The surface this binder covers on its target, a DUF1579 domain-containing protein from Sphingomonadaceae, is a stretch of β-strands and their neighbouring loops, where aromatic side chains lie among charged ones. The binder is a helical miniprotein of 82 residues. Every structure and binding outcome here is a prediction, and may be mistaken.

The target sequence: MARRSHAFVAALLLIPATTQAAEPGTVAIPKAVLALEGCWLGRGSVMGKPVTLTIRAQPVALDAMLALDVESSALADANDRYAAHLIFGGTDKPHPITGFWADSFGGAFTAVGEGESRPDGFDIGYAYPDATFVNRWRIDGAQLTWEIVARDGANAEKAFASYTLRRTTCTPA

The starting binder: MEVSDEEYEEALEEFEEELEELLEELEERGVGLFTVAGVYKALMMIFFMSRDSGGKPAFEMIEEIAEAPNEDELLAILEEVA

Modelled complex:
């Protein structure tokens, strides 16, 4: 009479459970990113020319990611408009912050970003082979600054855009 | 055959000068600010993707964009880059 092997219980005990990502809905938005939540109104410069802009930032994806709706107009011509949808997330660690960039140019500039927390905000870069578009987000209470630079392979930086915004009341849809 | 680091750095300086001239010309033609910003970003992207040739495709695209007769044709060129 052949004895049955019951090794399947031992095999279950050998499967590591500690290498998996957290369950959906249990990952918090990093504090440095969550500081953007709400609505913002401001002005800036794109390639040396003045713009106005608004940002609406709200949690999405079971509160695991923060989504931003950015809308901007050239000061010189209100019909000259731009829009972007940015999404940020990460873990309770300073790195990595992960992001996605999509904008009113459709698919042309869609990119995945990687960044990290700072004491007063966060940085996130959208990399190309020999350059990175580095975004610097800084929050001080009701004031937000957002800078975009192009950084080359020698780490020289050229300014592309710079914005200063203040918190405002979110307008209902 | 790949260009040297020195040749690439020289090409980048030349490219930035030609790009600045192009962007100023587009602004003088009345091209919208965000379209000019899109041209900048696309050309920078192509230049950096073309290191092996010292950015040759980006220099060629500067010529194509400069010859575009209107903003609609300029935007069509940008869509082809994507």

The binder's second helix makes most of the initial contact, running from the target's Lys49, Asp80 and Tyr82 towards its Tyr128 and Pro129. In each round, a script mutates the best binder so far, called the reference, and the variant is compared with it.

Round 1 tries Gly32→Leu + Phe34→Ile + Met44→Gln + Phe48→Leu, and the variant ranks far worse. The model cannot place it reliably on the target. In the reference, the binder's Phe34 lies against the target's Val51, Ser72, Ser73, Asp80, Arg81 and Tyr82. A branched isoleucine may fill that site poorly, though any of the four mutations could contribute.

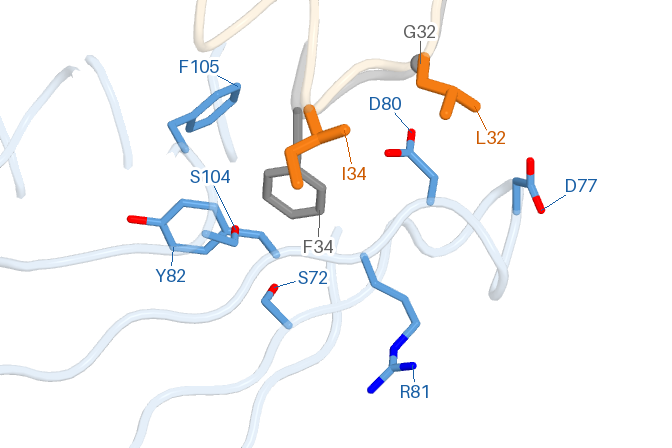
Phe34→Ile and Gly32→Leu, overlaid on the reference pose near the target's Asp80, Arg81 and Tyr82, with old side chains gray, new ones orange and target residues blue. Each close-up shows one of several predicted models, with close polar atoms joined by dashes; a bond that most other predictions lack is treated as absent in the text.

With Met1→Gly + Val36→Arg + Gly38→Phe + Ala82→Arg in round 2, the modelled interface improves. Gly38, in helix 2, only grazed the target's Phe105 and Phe109, whereas the new ring packs against both. That is the likeliest source of the gain, although it is not tested alone. Arg36 makes only glancing contact, position 1 stays off the interface, and the terminal Arg82 leaves the target's Ala108 to brush Tyr128. The binder's Glu16 also gains a salt bridge to the target's Lys158. This variant becomes the reference.

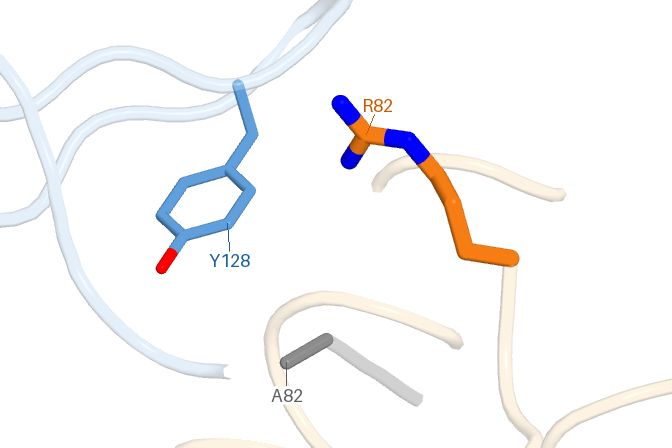
Ala82→Arg beside the target's Tyr128, with the old binder overlaid on the new pose.

Round 3, Ala37→Arg + Phe38→Trp, is predicted to bind much more weakly. Ala37 sat against the target's Met47 and Phe160. Arginine reaches further, hydrogen bonding to Tyr82 and pairing with Asp103, while Trp38 keeps the same aromatic partners. However, the binder's Leu75 and Glu79, in helix 4, lose their hold on the target's Phe105 and Phe109. The extra bulk may disturb the fit more than the new polar bonds can repay.

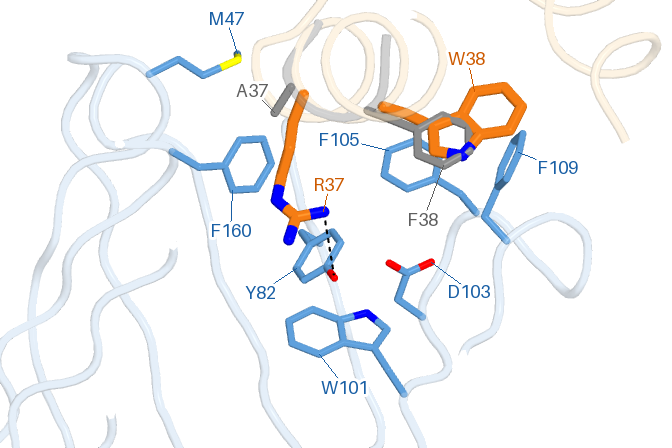
Ala37→Arg and Phe38→Trp among the target's Tyr82, Asp103, Phe105 and Phe109.

Gly32→Arg + Leu33→Phe, in round 4, ranks about level with the reference, which stays. Arg32, in the loop before helix 2, now rests on the target's Asp80. Phe33 keeps leucine's contacts with Lys49 and Ala74 and its backbone hydrogen bond to Asp80, and adds Val46 and Met47. There seems to be room for a ring here, but no evident reward.

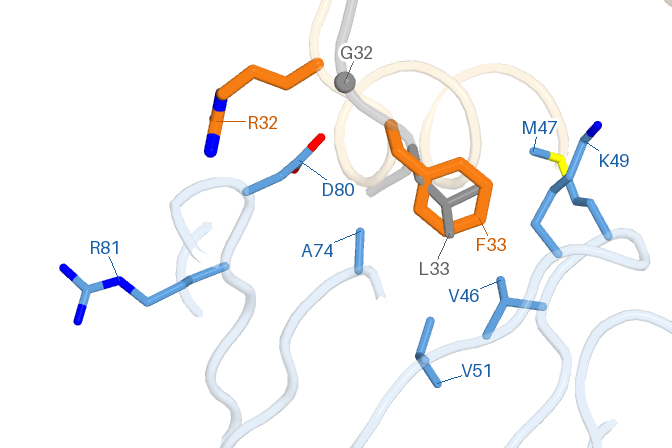
Leu33→Phe and Gly32→Arg near the target's Val46, Met47, Lys49 and Asp80.

Round 5 combines Leu33→Trp + Phe34→Ile + Lys41→Trp, and is far less likely to bind, by the model. No trustworthy pose emerges. Isoleucine at 34 recurs from round 1, adding to the suspicion that the ring matters. The tryptophans could also crowd the interface, including where the binder's Lys41 lay against the target's Phe133 and Phe160.

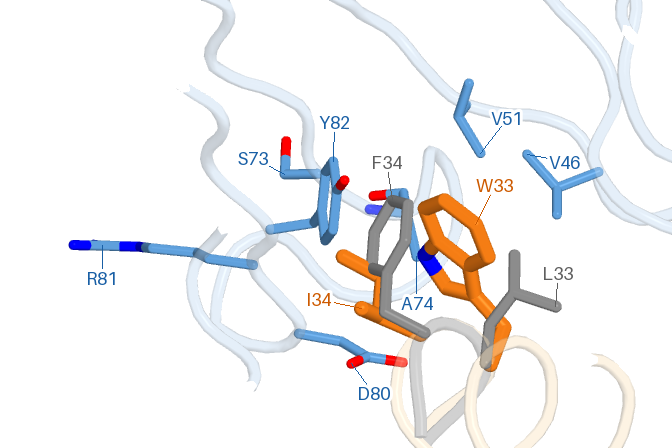
Phe34→Ile and Leu33→Trp by the target's Val51, Ala74, Asp80 and Tyr82.

In round 6, Leu12→Lys + Met44→Leu + Met45→Ile ranks better. Leu12, in helix 1, scarcely reached the target's Lys158, but lysine forms a salt bridge with its Asp152. In helix 2, Leu44 brushes the target's Ala150, and Ile45 keeps methionine's packing on Tyr128 and Phe133 while giving up Ala131. The binder's Lys41 now hydrogen bonds to Tyr128. The new charge pair and less flexible hydrophobic side chains may both help, and all three mutations are carried forward.

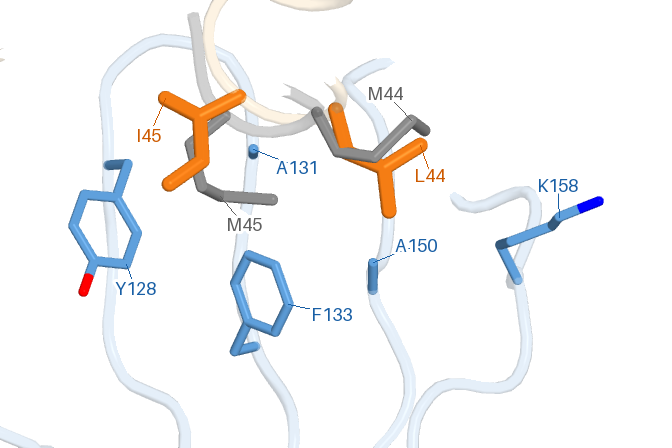
Met45→Ile and Met44→Leu facing the target's Tyr128, Phe133, Ala150 and Lys158.

The modelled interface deteriorates in round 7, with Arg36→Ile + Phe48→Met. Ile36 loses arginine's light touch on the target's Lys49. Met48 keeps the ring's contacts with Ala131 and Asp152 and adds Asp130, while the binder's Lys41 lets go of Tyr128. These small shifts offer no clear cause.

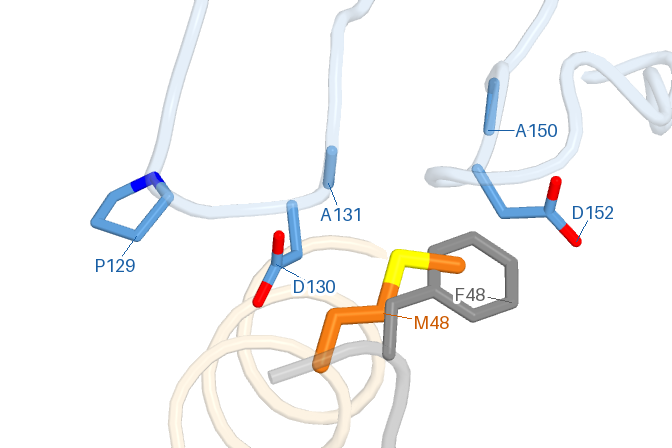
Phe48→Met next to the target's Asp130, Ala131 and Asp152.

Round 8 brings Ile45→Leu + Phe48→Tyr, and the ranking hardly moves. Both substitutions are conservative and keep their target partners, Tyr128 and Phe133 for Leu45, and Ala131 and Asp152 for Tyr48. The bond from the binder's Lys41 to Tyr128 disappears again, so its loss alone is unlikely to explain round 7. The reference stays.

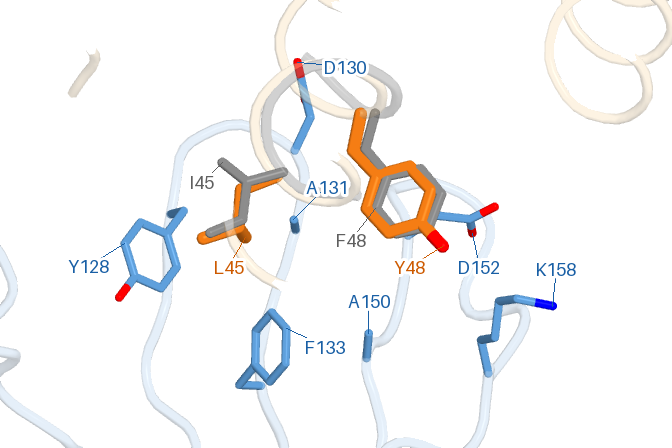
Phe48→Tyr and Ile45→Leu with the target's Tyr128, Ala131, Phe133 and Asp152.

Phe34→Leu + Arg36→Tyr, in round 9, ranks far worse. Once more the model finds no convincing placement. Position 36 was only at the margin of the interface, so suspicion falls mainly on position 34. Leucine is hydrophobic, but probably lacks the broad, flat face needed to span the site between the target's Val51 and Tyr82.

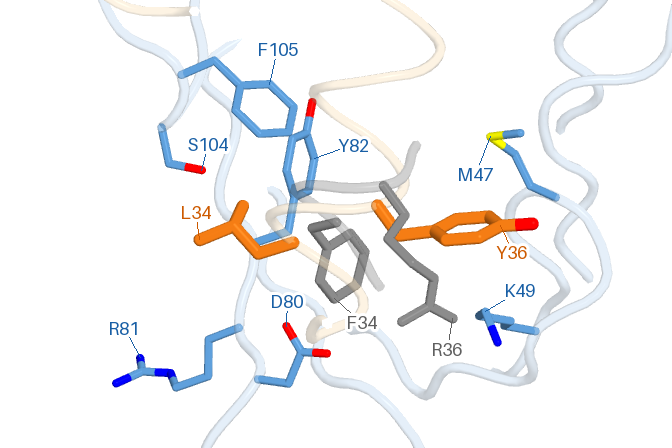
Phe34→Leu and Arg36→Tyr near the target's Met47, Lys49, Asp80 and Tyr82.

Round 10 tests Arg36→Asn + Phe48→Ala + Arg82→Met and leaves predicted binding essentially unchanged. Asn36 just grazes the target's Met47, Ala48 trades Ala131 and Asp152 for Asp130, and Met82 settles on Ala108 and Phe109. The binder's Tyr8 also gains a hydrogen bond to Asp130. The ring at 48 looks dispensable, though these gains may mask a cost. The variant is not kept.

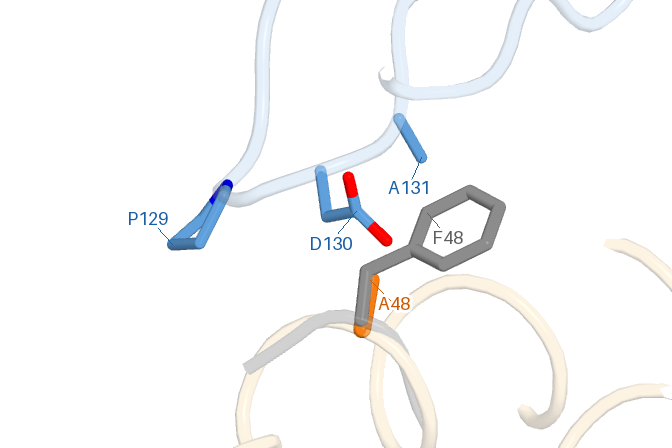
Phe48→Ala by the target's Pro129, Asp130 and Ala131, with the old binder overlaid on the new pose.

In round 11, Arg36→Lys + Ala37→Arg + Phe38→Leu + Tyr40→Asn makes binding far less likely, by the model. The variant has no dependable pose. It removes two rings from helix 2: Phe38, which met the target's Phe105 and Phe109, and Tyr40, which lay on Met47, Lys158 and Phe160. It also repeats the bulky arginine at 37. Any of these could be responsible.

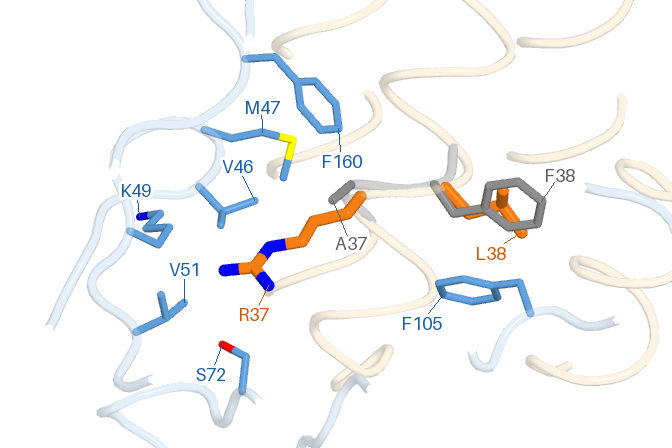
Ala37→Arg and Phe38→Leu, overlaid on the reference pose near the target's Met47, Phe105 and Phe160.

Round 12 pairs Leu33→Arg + Leu75→Met, and predicted binding is much weaker. Arg33 retains leucine's contacts and adds a hydrogen bond to the backbone of the target's Pro50, while Met75 packs more closely on Phe105. The binder's Phe34 loses Ala74, and its Glu79 loses Phe109, but this hardly explains so large a drop. A positive charge beside the target's Lys49 may be unfavorable.

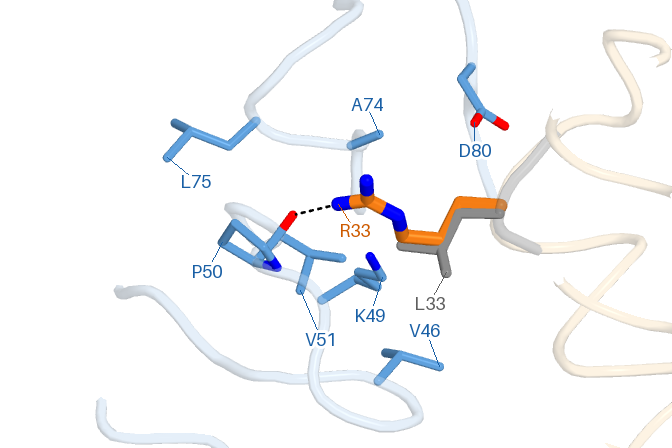
Leu33→Arg near the target's Lys49, Pro50, Ala74 and Asp80.

Arg36→Gln + Lys41→Arg + Phe48→Leu + Glu79→Val ranks worse in round 13. Gln36 hydrogen bonds to the target's Lys49, and Arg41 pairs with Asp103, but position 41 gives up Tyr128 and Phe160. Leu48 loses Asp152, and Val79 no longer rests on Phe109. The lost packing may outweigh the new polar contacts.

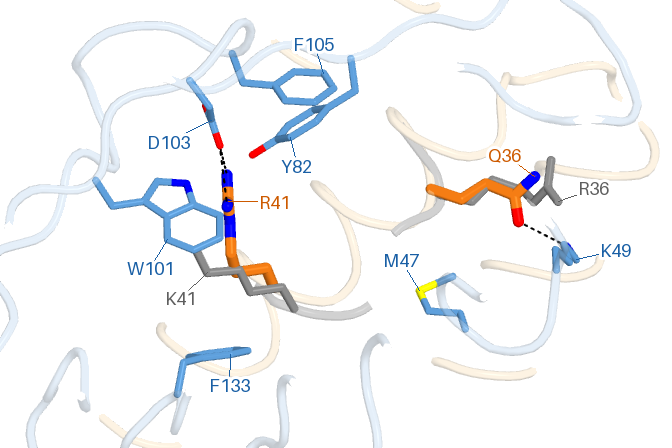
Lys41→Arg and Arg36→Gln with the target's Lys49, Asp103 and Phe133.

Round 14, Ala42→Asn + Glu64→Lys, is predicted to bind more tightly. Ala42 had no lasting contact, and asparagine only brushes the target's Phe109. Position 64, in helix 3, stays clear of the target, and the binder's Glu79 gains contact with the target's Ala108. The contacts do little to explain the improvement, but this is the new reference.

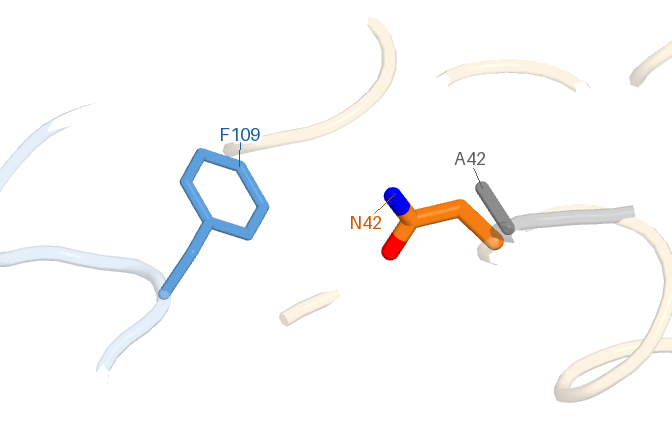
Ala42→Asn beside the target's Phe109.

Phe48→Glu + Pro69→Glu + Glu79→Ala, in round 15, ranks much the same and is set aside. Glu48 keeps the ring's partners, adds the target's Asp130 and hydrogen bonds to the backbone of Gly153, which may offset repulsion from nearby Asp152. Glu69 sits in a loop off the interface, and Ala79 holds Phe109 while losing Ala108.

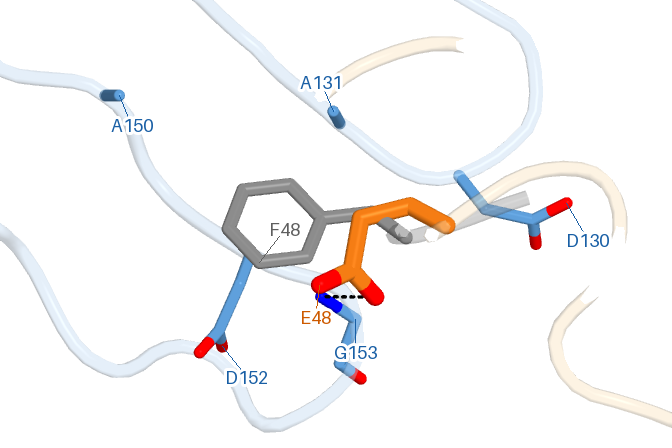
Phe48→Glu among the target's Asp130, Asp152 and Gly153.

With Phe38→Tyr + Lys41→Arg + Phe48→Ile + Glu67→Lys in round 16, the modelled interface deteriorates sharply. Tyr38 still packs on the target's Phe105 and Phe109. Arg41 keeps the hydrogen bond to Tyr128 but loses packing there and on Phe160. Ile48 trades Asp152 for Asp130, and Lys67 touches nothing on the target. A hydroxyl may be awkward among the rings around position 38, but the size of the loss remains unexplained.

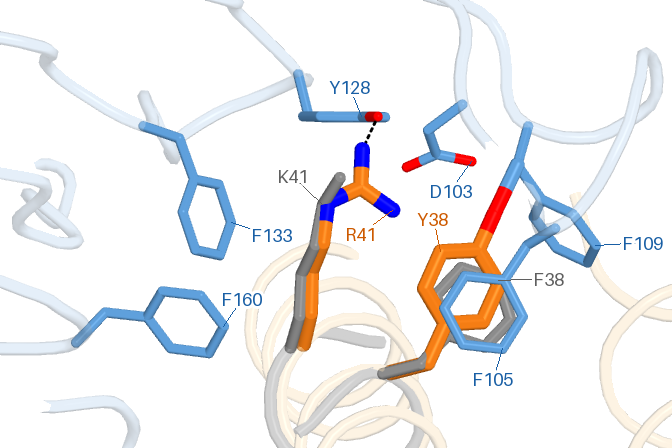
Lys41→Arg and Phe38→Tyr facing the target's Phe105, Phe109, Tyr128 and Phe133.

Round 17 introduces Gly32→Ser + Leu33→Pro + Phe34→Tyr and ranks far worse. Ser32 hydrogen bonds to the target's Asp80, and Tyr34 keeps the ring's packing while bonding to Ser72 and the backbone of Ser73. Proline, however, has no backbone NH to donate, and position 33 loses its hydrogen bond to Asp80 along with its contact with Ala74. That is a plausible cause, although the new hydroxyl at 34 could also carry a cost.

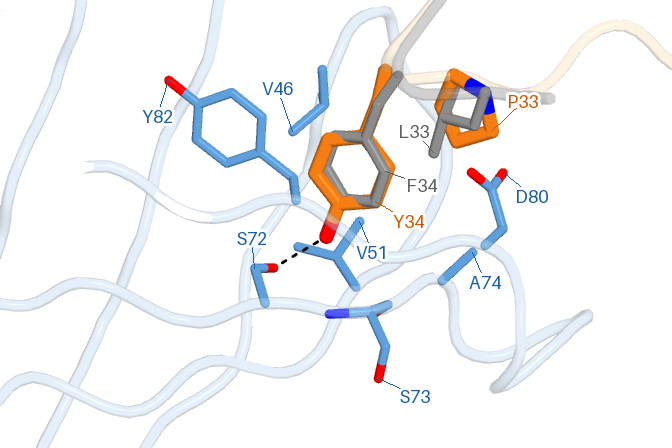
Phe34→Tyr and Leu33→Pro near the target's Ser72, Ser73, Ala74 and Asp80.

In round 18, Phe38→Gln + Lys41→Arg + Phe48→Asp is less likely to bind, by the model. Gln38 hydrogen bonds to the backbone of the target's Phe105 but loses Phe109. Arg41 again turns to Asp103, abandoning Tyr128 and Phe160, and Asp48 sits close to the like-charged Asp130. Reduced aromatic packing and charge repulsion may both count against it.

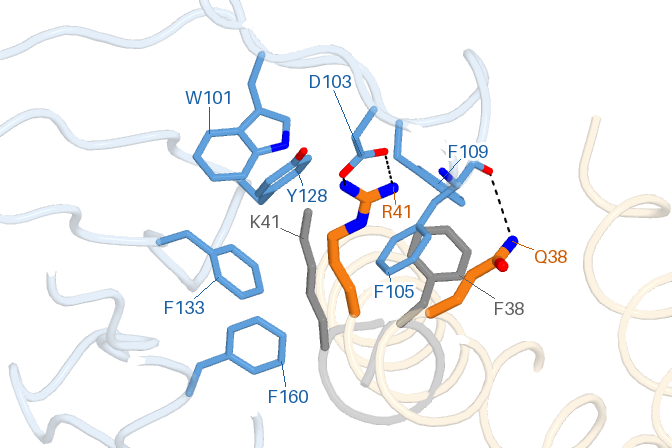
Lys41→Arg and Phe38→Gln with the target's Asp103, Phe105, Phe109 and Tyr128.

The best design is therefore the one from round 14, which also carries the mutations of rounds 2 and 6. It ranks far better than the start, and its interface is predicted with confidence.

Its sequence: GEVSDEEYEEAKEEFEEELEELLEELEERGVGLFTRAFVYKNLLIIFFMSRDSGGKPAFEMIEKIAEAPNEDELLAILEEVR

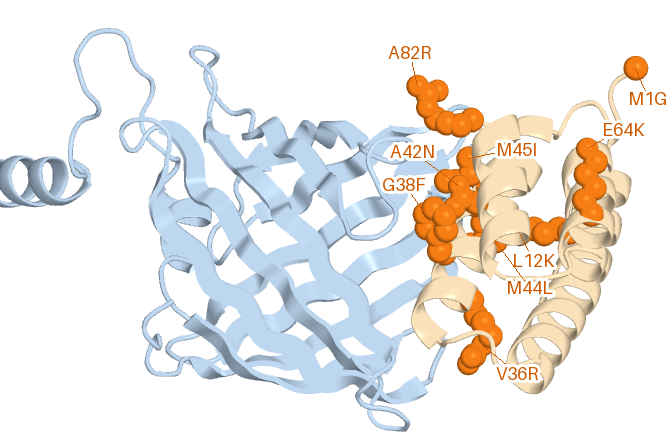
The final complex, with the target pale blue, the binder pale orange and side chains that differ from the start as orange spheres.

On this target, the predictions favor a helix that presents phenylalanine at binder positions 34 and 38, the first spanning the target's Val51 to Tyr82 site and the second meeting its Phe105 and Phe109. Every variant replacing either ring ranks lower, though always with other mutations present. Position 33 suits leucine or phenylalanine, with a backbone NH free for the target's Asp80, and position 37 appears best kept small.

Further along, the favored binder has Tyr40 against the target's Met47 and Phe160, Lys41 reaching Tyr128, and isoleucine or leucine at 45 on Tyr128 and Phe133. Its Lys12 and Glu16 complement the target's Asp152 and Lys158, while helix 4 leans on Phe105, Ala108 and Phe109. Position 48 seems more permissive, with tyrosine, alanine and glutamate each appearing in variants that hold level.

The predictions argue against aliphatic side chains at 34, arginine at 33, 37 or 41, and proline at 33. They also give little reason to add a hydrogen bond or salt bridge at the expense of existing packing.